# Shaping a nanobody against a winged helix domain

The target is a winged helix-turn-helix domain-containing protein from Methylicorpusculum sp.: MILFPPEFGLLEVLMLQVGRVVSKDKIAQCLSTDQKELGDNAIEVYIHRLRKRIKPYDANIRAVRGLRYMLESVAGG

The starting binder is a nanobody: DVQLQASGGGSVQAGGSLRLSCVASQNIGDSYLLGWYRQVPGSQRERVALIVLKIAVYAGSVEGRFTISRDNAKNSIYLQMNNLKPEDSAVYYCRAAGDESYWGQGTQVTVSS

Modelled complex:
């Protein structure tokens, strides 16, 4: 699949931590370092879009306690 | 530590193809992020193609031209680069990232018009 910088950078942060929880604040910090200013609402929008895009690859972005996210395989793991 | 050895770079005319290889010193599991990044002098290293689980992601600039793959039997990661453009000229670095992030030494790709 093809991604452009905000979403690509966000997905990369989650891909580096597969199976582990990543806070929304950590995501924002990593993306702000790449010189793109993202609001907290923008992260939620990108997570929602990414979740749909990765579903065909047997993967999901799970929301944990509303402020944390985890990339995971959904193939019965 | 995982050690990564990158190869396959070289000089090619625009429209040509190259296949980059990256050999790891030990097995790389499916939960490791594997990828190719590139850097032009004076610029930040940019994402080219990443793979983890069954997800392969590409930068828009390489849409339909590059393919990332892996061969677990050879502990290897590949980048097939087709229809190369002068803008693809860079040092290409492979990466394997789990608890720690490991980088290859880089391989130069030069595309002349």
């Amino acid at each position: 699949m093809i991604l452009f910088p905000p979403e690509f950078g966000l997905l990369e942060v989650l891909m580096l931590q597969v199976g582990r929880v990543v806070s929304k604040d950590k995501i924002a910090q990593c993306l702000s370092t790449d010189q793109k200013e993202l609001g907290d609402n923008a992260i939620e929008v990108y997570i929602h879009r990414l979740r749909k895009r990765i579903k065909p690859y047997d993967a999901n972005i799970r929301a944990v306690r509303g402020l944390r996210y985890m990339l995971e395989s959904v193939a019965g793991g | 530590d995982v050690q990564l050895q990158a190869s396959g770079g070289g000089s090619v005319q625009a429209g040509g193809s190259l296949r980059l290889s990256c050999v790891a010193s030990q097995n790389i599991g499916d939960s490791y992020l594997l990828g190719w990044y590139r850097q032009v002098p004076g610029s930040q290293r940019e994402r080219v193609a990443l793979i983890v689980l069954k997800i392969a992601v590409y930068a828009g600039s390489v849409e339909g031209r590059f393919t990332i793959s892996r061969d677990n039997a050879k502990n290897s990661i590949y980048l097939q680069m087709n229809n190369l453009k002068p803008e693809d000229s860079a040092v290409y670095y492979c990466r394997a990232a789990g608890d720690e992030s490991y980088w290859g030494q880089g391989t130069q790709v030069t595309v002349s018009s």

The site spans the target's N-terminal tail (Met1 to Leu3), a helix carrying Phe8, Glu12, Met15 and Leu16, and nearby loops and strands. The binder meets it with CDR2 and parts of CDR1, CDR3 and the framework. Numbering is sequential along each chain, with no antibody scheme.

Every structure and binding verdict here comes from computation, not measurement. Each round makes swaps in the incumbent, the best binder so far.

## 1. What does D30E+L53R do?

Binder Asp30, in CDR1, has no steady contact, while Leu53, in CDR2, rests on target Val18 and Ser73. The pair is expected to reduce affinity. Arg53 keeps only Val18, Glu30 finds no partner, and binder Lys54 loses its salt bridge to target Asp58, which may contribute.

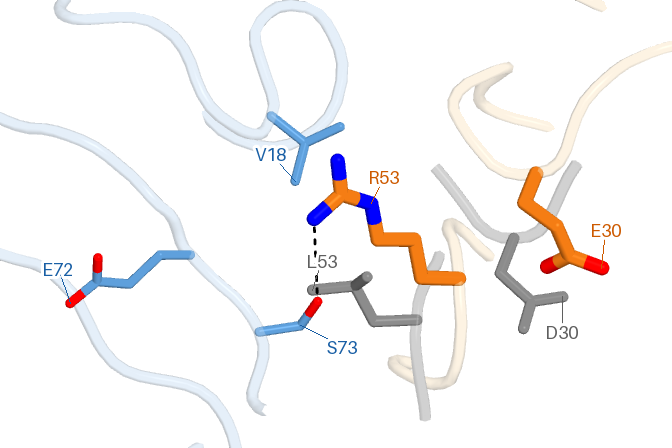
L53R and D30E near target Val18, Glu72 and Ser73, with old side chains gray, new ones orange and target residues blue. Each close-up shows one of several predicted models, with close polar atoms joined by dashes; some don't hold up in repeat predictions, and the text doesn't count them.

## 2. How does S31G+V52F+S101T fare?

Binder Val52 sits against target Met15 and Val18, Ser31 grazes Val18, and Ser101 has no regular partner. This variant is predicted to bind far more weakly. It yields no reliable pose, so contacts cannot explain the loss.

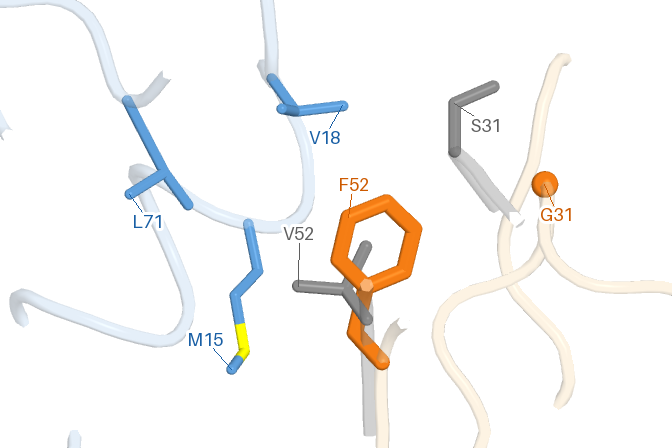
V52F and S31G near target Met15, Val18 and Leu71.

## 3. What about L53R+A56I+V57A?

In CDR2, Leu53 touches target Val18 and Ser73, Ala56 hydrogen-bonds backbone to backbone with target Met1, and Val57 lies against Met1, Leu3 and Phe8. The trio comes out ahead in the prediction and becomes the incumbent.

Arg53 now hydrogen-bonds to the Ser73 backbone, Ile56 keeps the Met1 bond, and Ala57 touches only Phe8. Binder Gly60 gains a backbone bond to target Leu3, perhaps because a smaller residue at 57 lets the tail settle. L53R also features in round 1, so its company seems to matter.

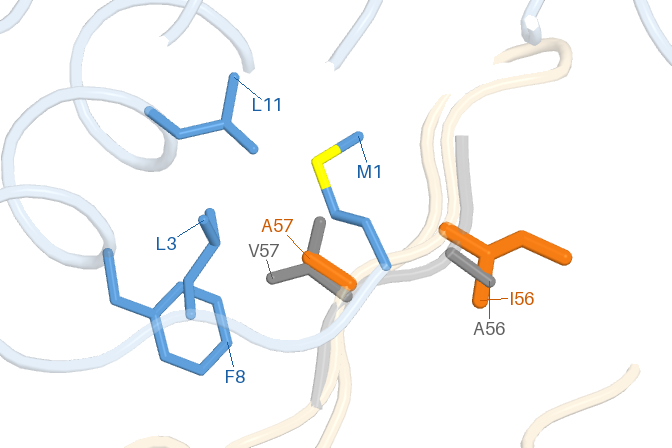
V57A and A56I beside target Met1, Leu3, Phe8 and Leu11.

## 4. Where does L50M+R53K+I55L+Y58R land?

Binder Leu50 covers target Phe8, Glu12 and Met15, Arg53 bonds to Ser73, Ile55 touches target Ala59 and Leu71, and Tyr58 pairs with the tail's backbone. The prediction puts this set far behind.

Met50 adds target Leu11 and Arg58 keeps the pairing, but Lys53 loses hold and Leu55 shifts to target Met1, Met15 and Tyr57. Losing the Ser73 and Leu71 contacts plausibly loosens that side of CDR2.

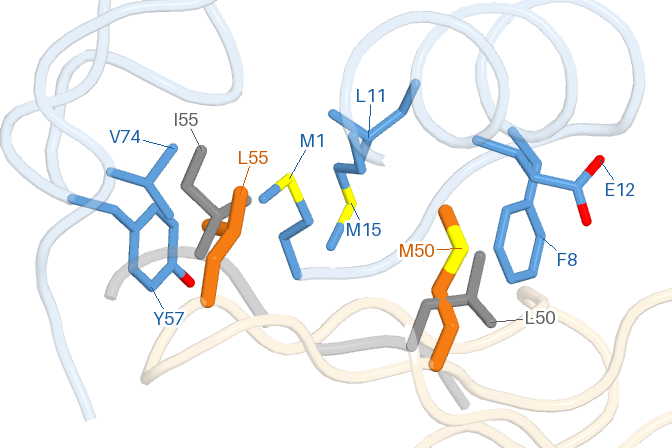
I55L and L50M among target Met1, Phe8, Leu11, Glu12, Met15 and Tyr57.

## 5. What follows from D30A+V52Y+R53H?

Binder Asp30 now bonds to the backbone of target Gly76, Val52 touches Met15 and Val18, and Arg53 holds Ser73. Weaker binding is predicted. Tyr52 keeps both partners, but Ala30 has none and His53 moves to target Ala75 and Gly77. The two lost hydrogen bonds could account for it.

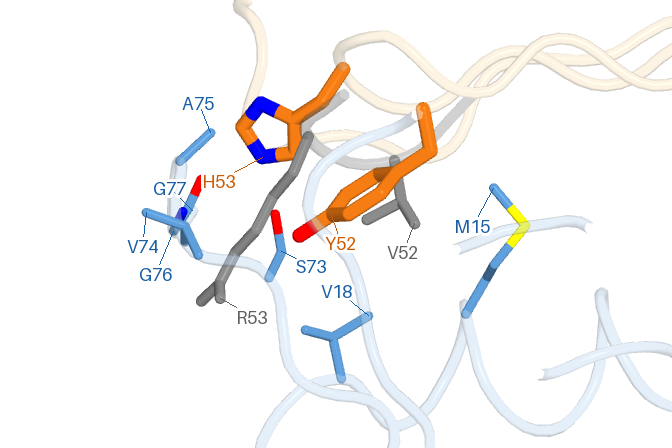
R53H and V52Y with target Met15, Val18 and Ser73 through Gly77.

## 6. How does V52A+R53K+Y58K+A59V compare?

Binder Val52 leans on target Met15 and Val18, Arg53 on Ser73, Tyr58 on the tail and Ala59 on Phe8. These swaps are expected to reduce affinity sharply.

Lys58 and Val59 preserve the old contacts, but Ala52 hardly reaches Met15 and Lys53 again has no steady partner. Alanine is probably too short for this greasy patch, and lysine's charge seems no substitute for arginine's broad hydrogen-bonding tip.

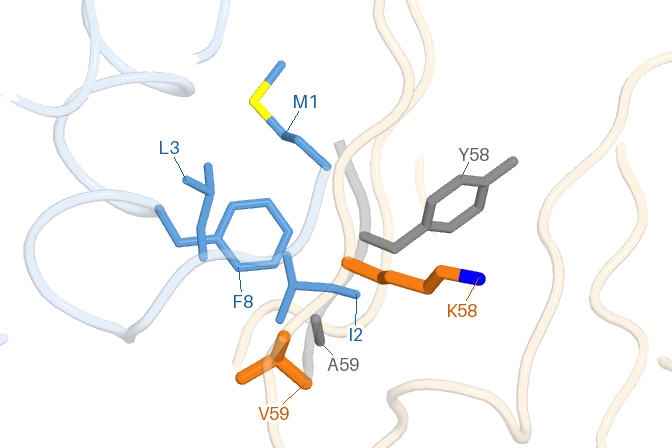
Y58K and A59V beside target Met1, Ile2, Leu3 and Phe8.

## 7. What does K54W+R95H+G98Y bring?

Binder Lys54 touches target Val74. In CDR3, Arg95 forms a salt bridge with target Glu12, and Gly98 skims Leu16. The variant falls far behind in the prediction.

Trp54 finds target Val18, Glu72 and Ser73, and Tyr98 finds Arg20. However, shorter, mostly neutral His95 drops the salt bridge and binder Arg53 leaves Ser73, losses that likely outweigh the added packing.

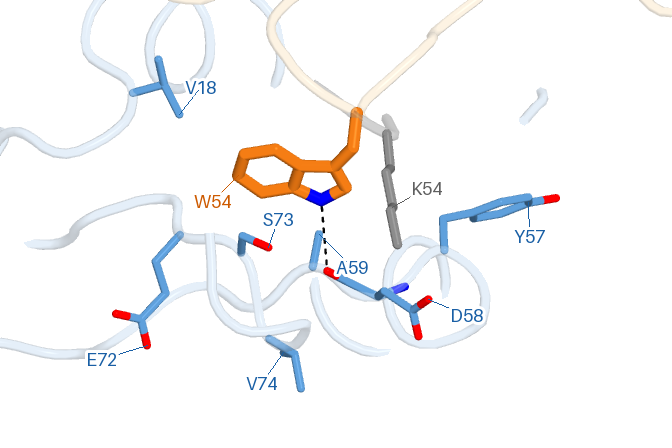
K54W near target Val18, Glu72, Ser73 and Val74.

## 8. And D30E+L33M+I51G+G98Q?

Binder Asp30 bonds to target Gly76, and Leu33 in CDR1 lies on Met15 and Leu16. Ile51 and Gly98 just brush Met15 and Leu16, respectively. This version is predicted to bind more tightly and takes over as incumbent.

Met33 adds target Glu12 to its partners, and binder Ile55 gains Met15, while the other three new residues make only glancing contact. Flexible methionine may fit the helix more closely, though no swap is tested alone.

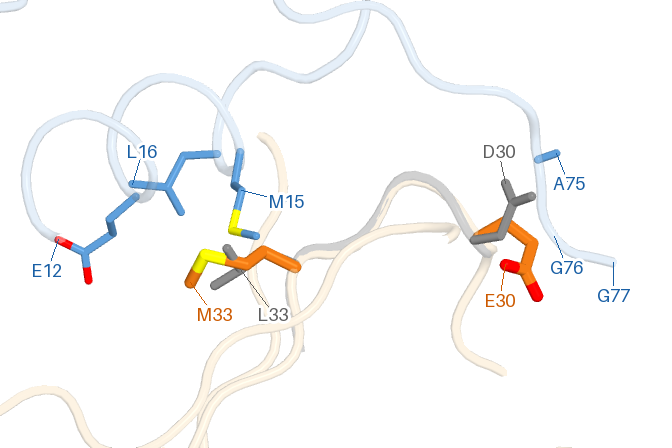
L33M and D30E with target Glu12, Met15, Leu16 and Gly76.

## 9. What happens with M33E+V52P+D99G?

Binder Met33 spans target Glu12, Met15 and Leu16, Val52 touches Met15 and Val18, and Asp99 in CDR3 forms a salt bridge with Arg20. A large drop in affinity is expected.

Pro52 and Gly99 have no steady contacts, and binder Arg53 detaches. Glu33 keeps Met15 and Leu16 but loses Glu12. Like charges may repel there, and proline may distort CDR2.

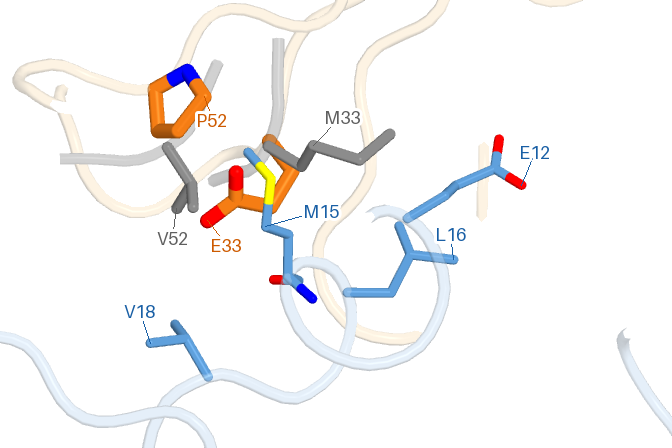
M33E and V52P against target Glu12, Met15, Leu16 and Val18.

## 10. What is the effect of V52L+A97G?

Binder Val52 rests on target Met15 and Val18, and Ala97 grazes Leu16. The pair is expected to enhance affinity and becomes the incumbent.

Leu52 keeps both partners and Gly97 still grazes Leu16. Binder Ile55 gains target Leu11, Ala57 gains Met1, and Arg95 gains Leu16, though a few other contacts fade. Leucine's extra carbon may fill the hydrophobic patch better, but glycine could share the credit.

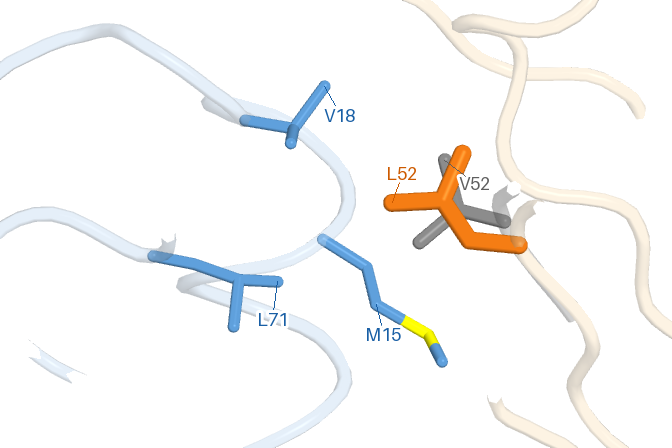
V52L beside target Met15, Val18 and Leu71.

## 11. How does Y58H+G97W+D99E turn out?

Binder Tyr58 pairs with the backbone of target Met1 and Leu3, and Gly97 skims Leu16. Asp99 now bonds to the Leu16 backbone and Gln17 as well as Arg20. Much weaker binding is predicted.

His58 keeps the pairing and Trp97 settles on Leu16, but Glu99 loses all three links despite its unchanged charge. Its extra length or the bulky tryptophan may misalign CDR3.

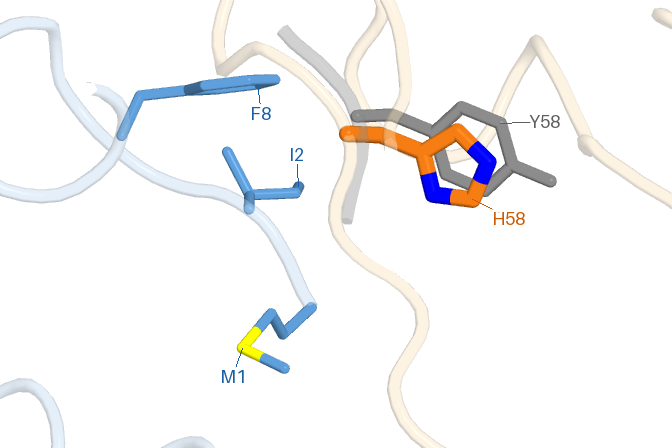
Y58H beside target Met1, Ile2 and Phe8.

## 12. What does M33S+G51R+A59E change?

Binder Met33 covers target Glu12, Met15 and Leu16, Gly51 brushes Met15, and Ala59 brushes Ile2, Leu3 and Phe8. The set comes out behind in the prediction.

Ser33 retains only Met15, Arg51 adds nothing, and Glu59 lies on Phe8. Binder Arg95 also loses its salt bridge to Glu12. A small polar residue at 33 probably leaves the helix poorly covered.

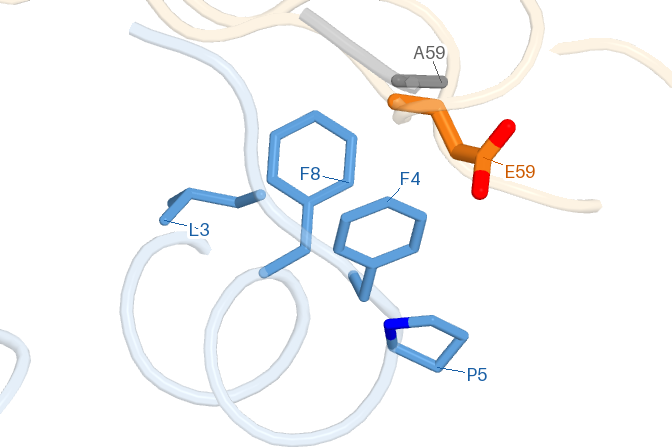
A59E near target Leu3, Phe4, Pro5 and Phe8.

## 13. Where does I28L+G51I+L52F fall?

Binder Ile28 has no steady contact, Gly51 skims target Met15, and Leu52 touches Met15 and Val18. This variant is predicted to bind more weakly. Phe52 keeps both partners, while Leu28 and Ile51 have none. The contacts give no clear reason, though every variant with an aromatic at 52 trails its incumbent.

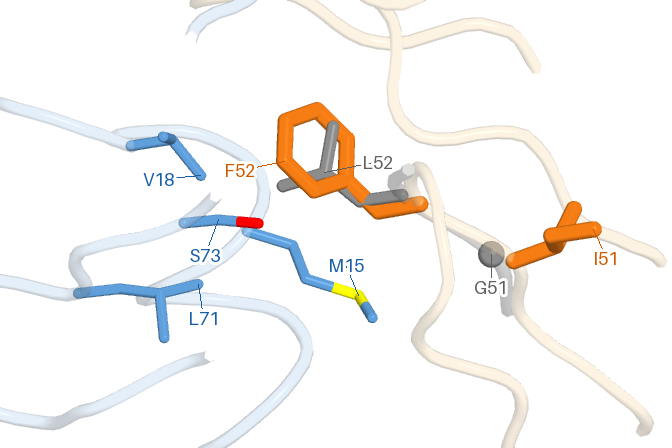
L52F and G51I near target Met15, Val18, Leu71 and Ser73.

## 14. What comes of R53P+A59S+G97R+D99S?

Binder Arg53 bonds to target Ser73, Ala59 brushes the tail and Phe8, Gly97 skims Leu16, and Asp99 links Leu16, Gln17 and Arg20. Expected affinity falls steeply.

Ser59 touches Phe8 and Arg97 bonds to the Leu16 backbone, but Pro53 and Ser99 lose contact. Giving up polar anchors in two loops at once is a likely cause.

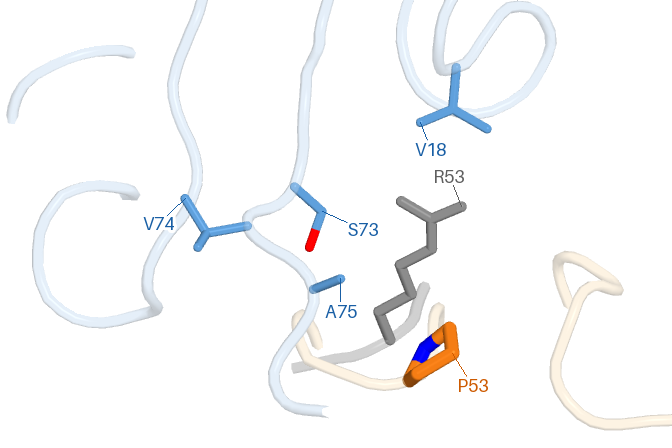
R53P near target Val18, Ser73, Val74 and Ala75.

## 15. How about L50D+K54L+A59R?

Binder Leu50 sits on target Phe8, Glu12 and Met15. Lys54 touches target Tyr57 and pairs with target Asp58, while binder Ala59 grazes the tail and Phe8. The prediction leaves this variant far behind.

No trustworthy pose emerges. On chemical grounds, Asp50 would bury a negative charge beside Glu12, and Leu54 cannot form a salt bridge.

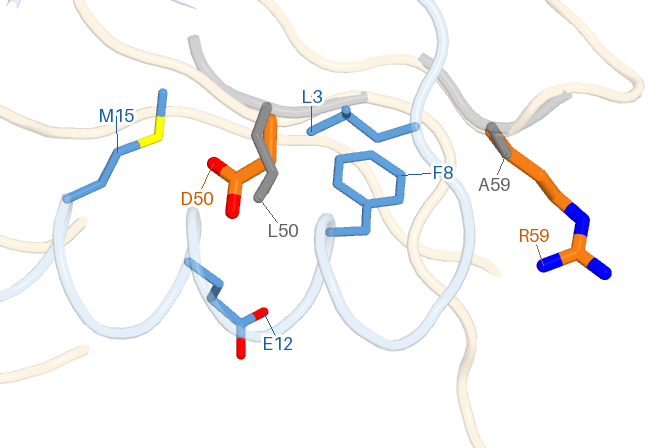
L50D and A59R laid onto the earlier design's pose, near target Leu3, Phe8, Glu12 and Met15.

## 16. What does A57V+R95I do?

Binder Ala57 touches target Met1, Leu3 and Phe8, while Arg95 pairs with Glu12 and leans on Leu16. The swaps are expected to reduce affinity.

Val57 keeps the same partners, but Ile95 scarcely reaches Glu12, and binder Ile55 loses Leu11 and Met15. As in round 7, the missing salt bridge is a plausible cost.

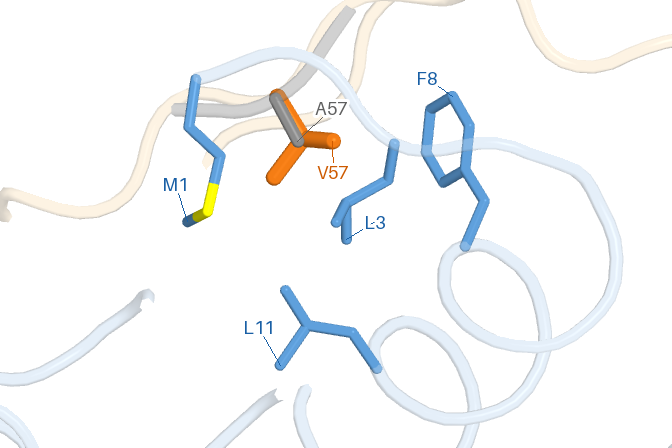
A57V beside target Met1, Leu3, Phe8 and Leu11.

## 17. How does S31T+A59G+G97D+D99T fare?

Binder Ser31 grazes target Val18, Ala59 the tail and Phe8, and Gly97 Leu16. Asp99 holds Leu16, Gln17 and Arg20. Predicted affinity is about unchanged, so the incumbent stays.

Thr31 and Thr99 have no steady contacts, and Gly59 still grazes. Asp97 lies on Leu16, and binder Gly60 regains its backbone bond to Leu3. Such gains may compensate, and Asp99 appears replaceable in some settings.

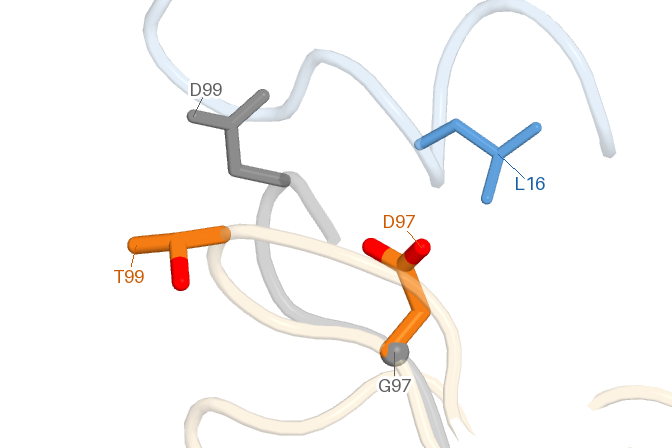
D99T and G97D with target Leu16, the old binder laid onto the new pose.

## 18. What about L52A+A57L+G97A?

Binder Leu52 touches target Met15 and Val18, Ala57 touches Met1, Leu3 and Phe8, and Gly97 skims Leu16. This trio is predicted to bind much more weakly. With no dependable pose, one can only guess that Ala52 leaves a gap while Leu57 crowds the tail.

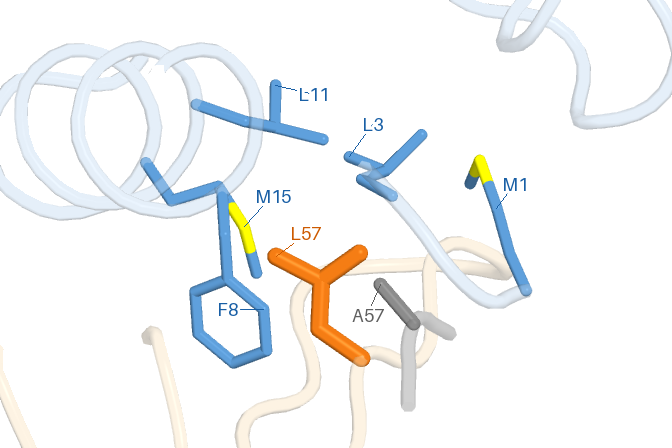
A57L near target Met1, Leu3, Phe8, Leu11 and Met15.

## 19. Where does M33V+R53L+A57V land?

Binder Met33 spans target Glu12, Met15 and Leu16, Arg53 bonds to Ser73, and Ala57 meets Met1, Leu3 and Phe8. The variant comes out behind in the prediction.

Val33 loses Glu12, and Leu53 cannot supply the side-chain hydrogen bond. Val57 keeps its partners, but binder Ile55 loses Leu11 and Met15 as in round 16, hinting that valine shifts CDR2.

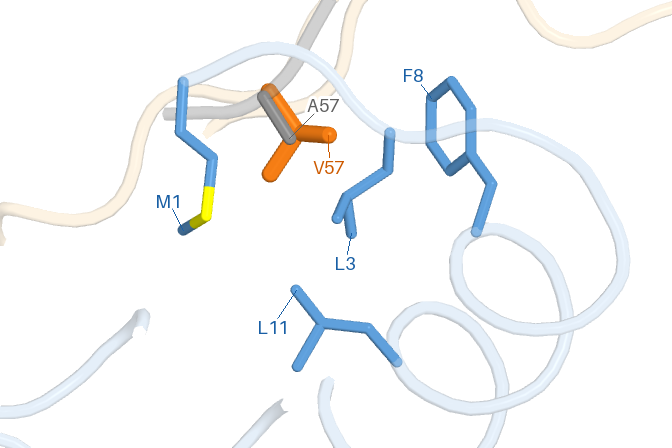
A57V with target Met1, Leu3, Phe8 and Leu11.

## What does this target want?

The best design comes from round 10: DVQLQASGGGSVQAGGSLRLSCVASQNIGESYMLGWYRQVPGSQRERVALGLRKIIAYAGSVEGRFTISRDNAKNSIYLQMNNLKPEDSAVYYCRAGQDESYWGQGTQVTVSS

It carries D30E+L33M+I51G+V52L+L53R+A56I+V57A+A97G+G98Q, has a confidently modelled interface, and is predicted to bind far more tightly than the start.

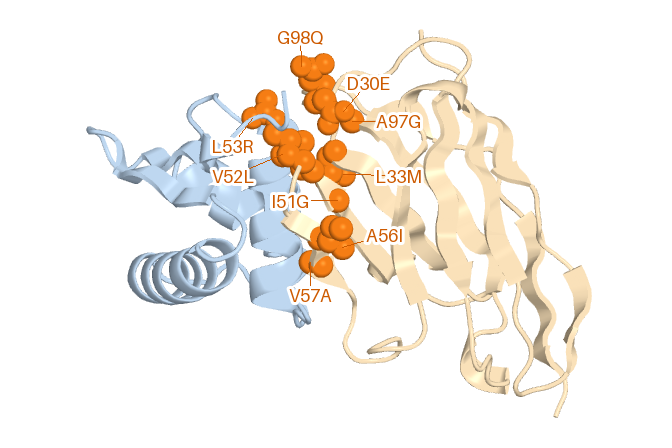
The final complex, with the target pale blue, the binder pale orange and side chains that differ from the start as orange spheres.

Because swaps come in groups, single-position preferences are inferences. The predictions favor nonpolar, aliphatic cover for the target's helix, especially Met15, from binder Met33, Leu50, Leu52 and Ile55. Along the target's tail, they favor backbone pairing through binder positions 56 and 58, with a small alanine between them.

Polar anchors complete the modelled interface. Binder Tyr37, Arg47 and Arg95 engage target Glu12, binder Arg53 bonds to the backbone of target Ser73, and binder Lys54 pairs with target Asp58. Binder Asp99 meets target Arg20, although one variant holds level without it.

The predictions disfavor acids at binder positions 33 and 50 near target Glu12, alanine, proline or aromatics at 52, larger residues at 57, and giving up arginine at 53 or 95.